Scientist: The target is a Pseudomonas integrating conjugative element protein of the PFL_4709 family.

Target sequence: MNIHPLLRLCSPAVLFACLSPCLAETWVITDSAHPVDVSADTRLIHLDRLDQLEVALFENLPPDPAQALAAFGEIMSAEVSANISRAHQDIVDAWSLGISRIPAVVVDRQYVVYGDPNLERALDRIGRFRSAAR

Starting nanobody: QVQLVESGGGLVQPGGSLRLSCAASGFTSSIRVTGWYRQAPGKQRELVARFYSSGSTKYADSVKGRFTISGDNAKNTVYLQMNSLKPEDTAVYYCNAYALDFGPPPILSVYWGQGTQVTVSS

Colleague: The structures and binding changes we discuss are all predicted, not measured.

Scientist: True or false: the nanobody binds about equally with and without F to L at position 102, in CDR3?

Colleague: False; predicted binding is far weaker. The binder's F102 rests against target L50, I84 and H88, with a backbone hydrogen bond to S85. Leucine keeps only I84 and H88, suggesting that hydrophobicity alone cannot replace the ring.

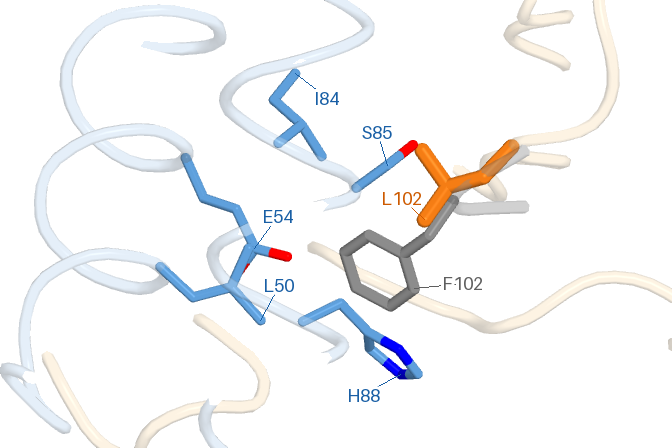
F to L at position 102, with the old side chain gray, the new one orange, and target L50, E54, I84, S85 and H88 blue. Dashes in these pictures mark polar contacts in a single prediction; the text follows the consensus of the predictions, so the two can differ.

Scientist: If we make R to L at position 50, in CDR2, do we lose affinity?

Colleague: Yes, predicted affinity falls. Arginine hydrogen-bonds to the target backbone at L61 and P62. Leucine's shorter, nonpolar side chain cannot do that and finds no lasting contact.

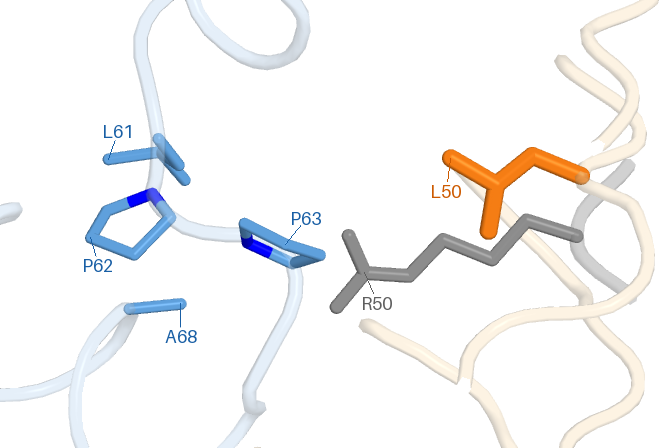
R to L at position 50, beside target L61, P62, P63 and A68.

Scientist: F to Y at position 102: good idea or bad for binding?

Colleague: Good; predicted affinity rises, and this design becomes the current lead. Tyrosine keeps phenylalanine's contacts and also touches and hydrogen-bonds to target E54. Its hydroxyl probably explains the gain.

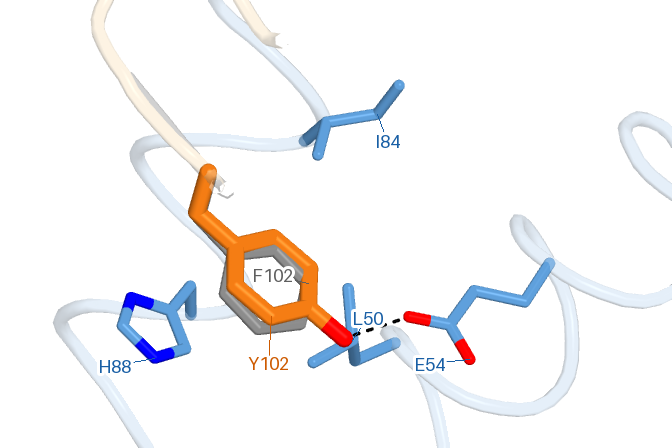
F to Y at position 102, beside target L50, E54, I84 and H88.

Scientist: With Y to S at position 102, the design binds about as well as the current lead. True or false?

Colleague: False; it is predicted to bind worse. Serine holds none of tyrosine's contacts, and the nanobody shifts on the target. A hydroxyl apparently needs the ring's reach to be useful here.

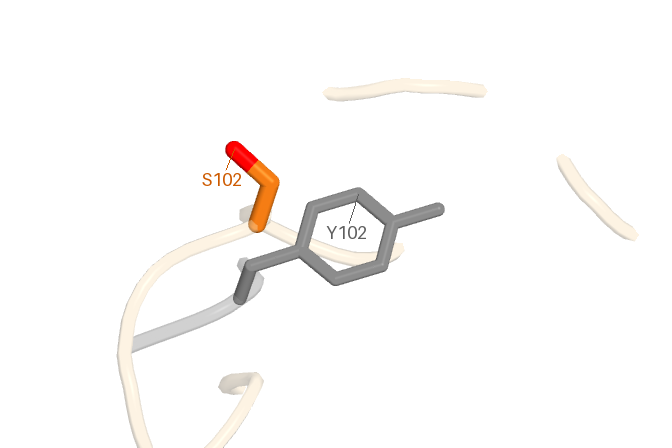
Y to S at position 102, with the old binder overlaid on the new pose.

Scientist: Does Y to F at position 52, in CDR2, cost affinity?

Colleague: No, predicted affinity is kept, and the lead stays. Either ring lies against target F58 and E59, so this hydroxyl seems dispensable.

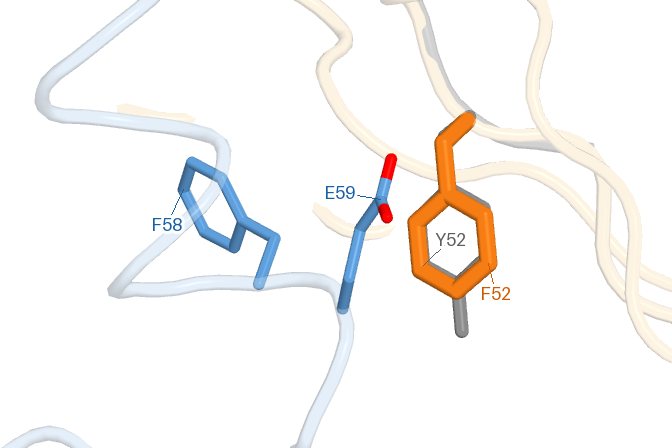
Y to F at position 52, beside target F58 and E59.

Scientist: And Y to R at position 52, good idea or bad?

Colleague: Neither, really; modelled binding holds steady, so tyrosine stays. Arginine gives up the contacts with target F58 and E59, while binder S53 picks up target V55 and binder N96 meets target P65. Those gains may compensate.

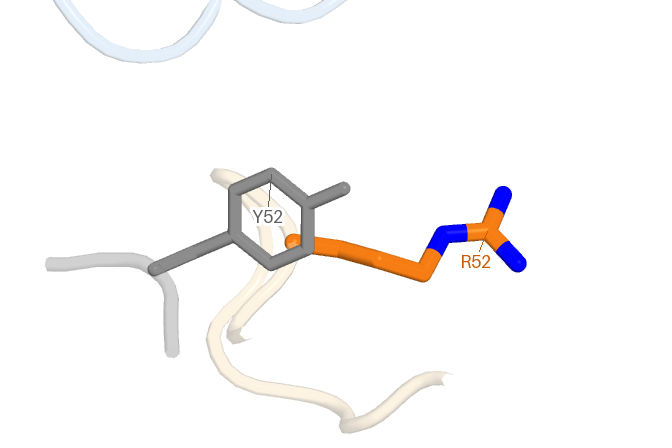
Y to R at position 52, with the old binder overlaid on the new pose.

Scientist: True or false: Y to H at position 102 leaves binding about the same?

Colleague: True, as predicted, and the lead is unchanged. Histidine loses target I84 and S85 but still touches L50 and H88 and hydrogen-bonds to E54. A smaller aromatic ring with a polar group seems sufficient.

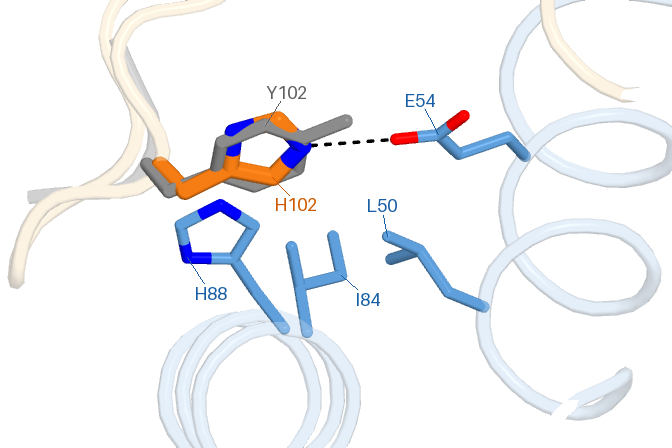
Y to H at position 102, beside target L50, E54, I84 and H88.

Scientist: If we make P to I at position 106, in CDR3, do we lose affinity?

Colleague: No, we are predicted to gain it. This design, carrying Y102 and I106, becomes the current lead. Proline and isoleucine both touch target M76, S81 and I84, so the partners alone don't explain it. Isoleucine may fit that largely hydrophobic patch better or let the loop relax. Contacts also rearrange elsewhere, with binder Y52 reaching target V55.

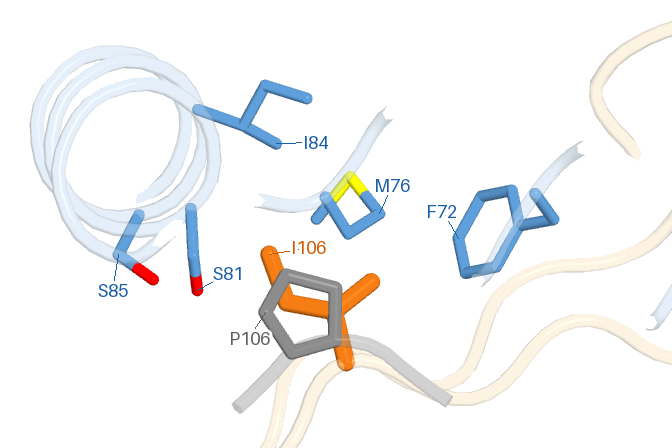
P to I at position 106, beside target F72, M76, S81, I84 and S85.

Scientist: A design with R to M at position 32, in CDR1, matches the current lead. True or false?

Colleague: False; computed binding weakens. Methionine still lies against target E54 and F58 but cannot form arginine's salt bridges with D51 and E54. That acidic patch appears to favor a positive charge.

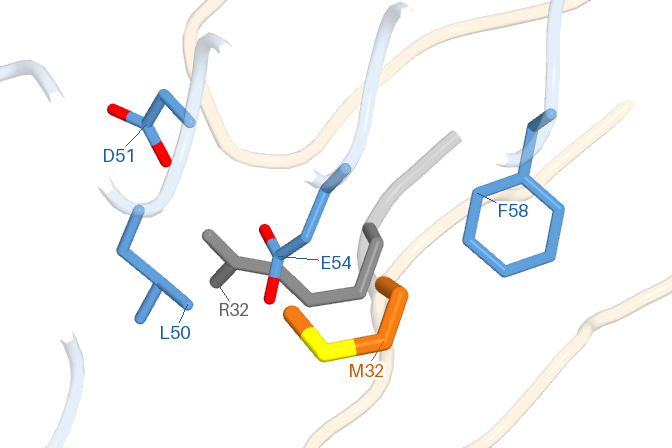
R to M at position 32, beside target L50, D51, E54 and F58.

Scientist: Do we lose affinity with L to N at position 100, in CDR3?

Colleague: Yes, it is expected to fall. In the current lead, leucine sits against target F58 and F72, whereas asparagine only grazes F72. A polar amide is probably a poor partner for those rings.

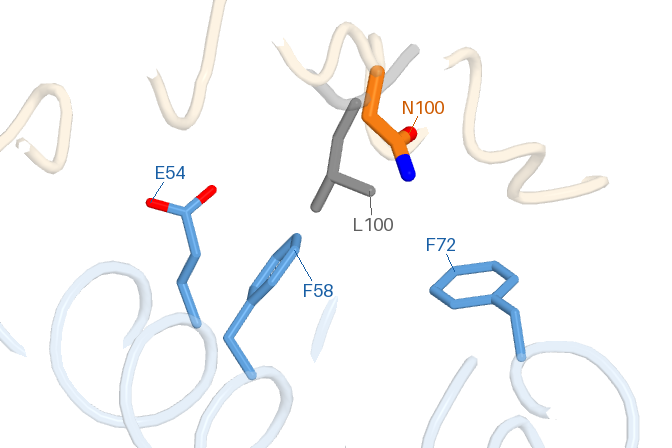
L to N at position 100, beside target E54, F58 and F72.

Scientist: Y to V at position 102: good idea or bad?

Colleague: Bad; predicted binding drops sharply. Valine keeps target H88 but loses L50, I84 and the hydrogen bond to E54. It seems too short to span the site, and it has no polar group.

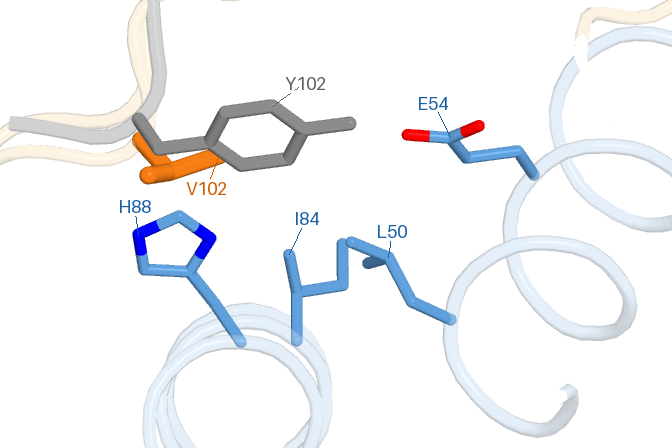
Y to V at position 102, beside target L50, E54, I84 and H88.

Scientist: True or false: S to T at position 53, in CDR2, binds about like the current lead?

Colleague: True; they are predicted to bind about equally, so serine stays. Either residue only brushes target D51, and the added methyl finds no new partner.

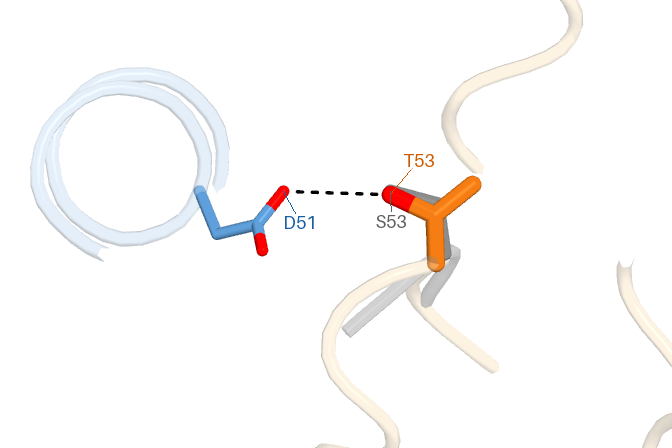
S to T at position 53, beside target D51.

Scientist: Does Y to T at position 102 cost affinity?

Colleague: Yes, predicted affinity falls steeply. Tyrosine's contacts with target L50, E54, I84 and H88 shrink to a faint touch on H88, again suggesting too little reach. Binder R32 also loses its salt bridge to target D51.

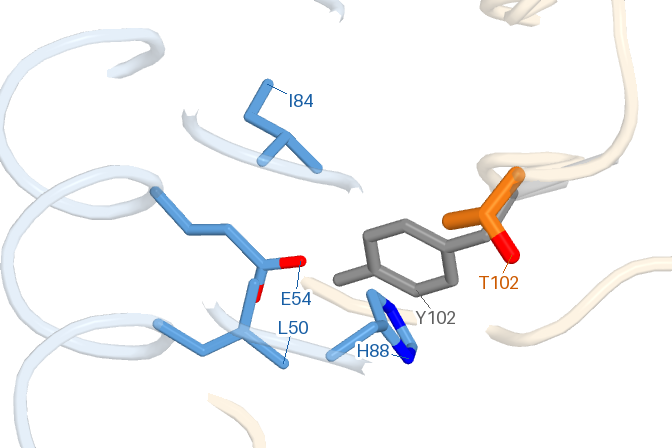
Y to T at position 102, beside target L50, E54, I84 and H88.

Scientist: Is Y to G at position 102 good or bad for binding?

Colleague: Bad; modelled binding is far weaker. With no side chain, glycine loses all of tyrosine's packing and its bond to target E54. It may also loosen the loop.

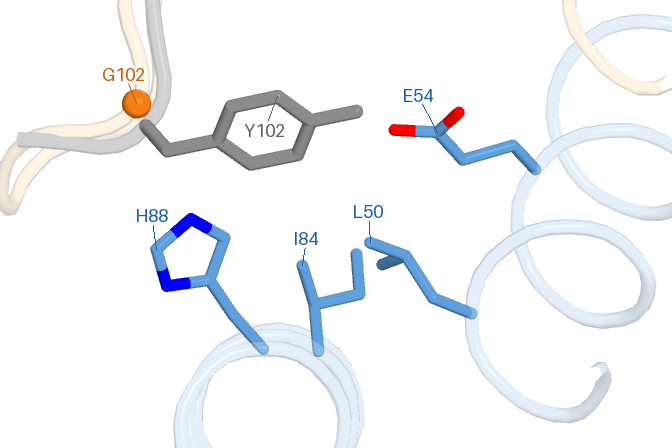
Y to G at position 102, beside target L50, E54, I84 and H88.

Scientist: A to S at position 99, in CDR3, leaves binding about equal. True or false?

Colleague: False; predicted binding improves, making this the current lead. Neither residue holds a contact with the target, so there is no direct explanation. The effect may be indirect: binder Y37 regains target P65 and its hydrogen bond to the P63 backbone, though other contacts disappear.

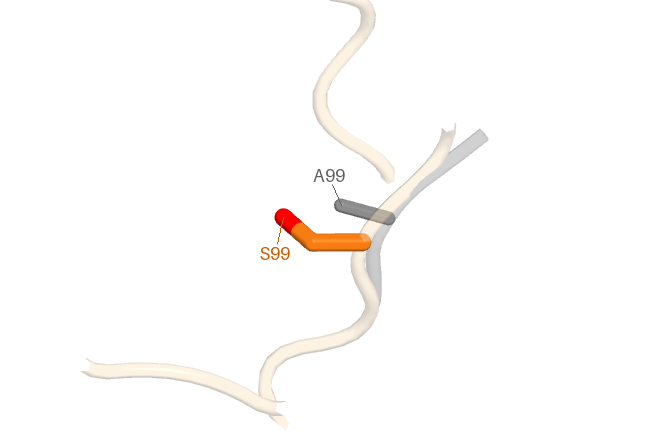
A close-up of A to S at position 99.

Scientist: Which design is best overall?

Colleague: The one combining F to Y at position 102, P to I at position 106 and A to S at position 99. It is predicted to bind far better than the start, with a confidently modelled interface.

Final sequence: QVQLVESGGGLVQPGGSLRLSCAASGFTSSIRVTGWYRQAPGKQRELVARFYSSGSTKYADSVKGRFTISGDNAKNTVYLQMNSLKPEDTAVYYCNAYSLDYGPPIILSVYWGQGTQVTVSS

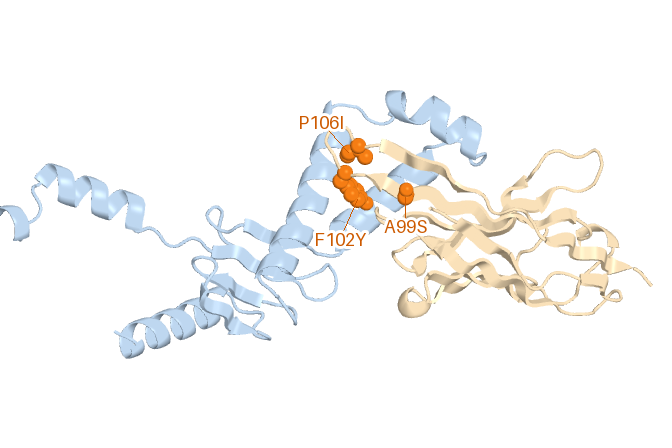
The whole final complex, with the target pale blue, the binder pale orange and the replaced side chains as orange spheres.

Scientist: What does this target want from a binder?

Colleague: The predictions favor an aromatic ring at binder position 102 that lies against target L50 and H88 and hydrogen-bonds to E54, as tyrosine and histidine do. They favor hydrophobic side chains along the target's helices: leucine at 100 against F72, and isoleucine at 106 against M76 and I84. Binder V33, Y37, Y98, L108, V110 and W112 extend the modelled packing across target F58, P65 and L69, though no replacement tests them.

Arginine is favored at binder position 32, facing target D51 and E54. Arginine also beats leucine at 50, although its backbone bonds are absent from the final model, and serine is preferred to alanine at 99 for unclear reasons. Positions 52 and 53 tolerate the replacements tried. The predictions argue against small or aliphatic residues at 102, a polar amide at 100, and giving up the charge at 32.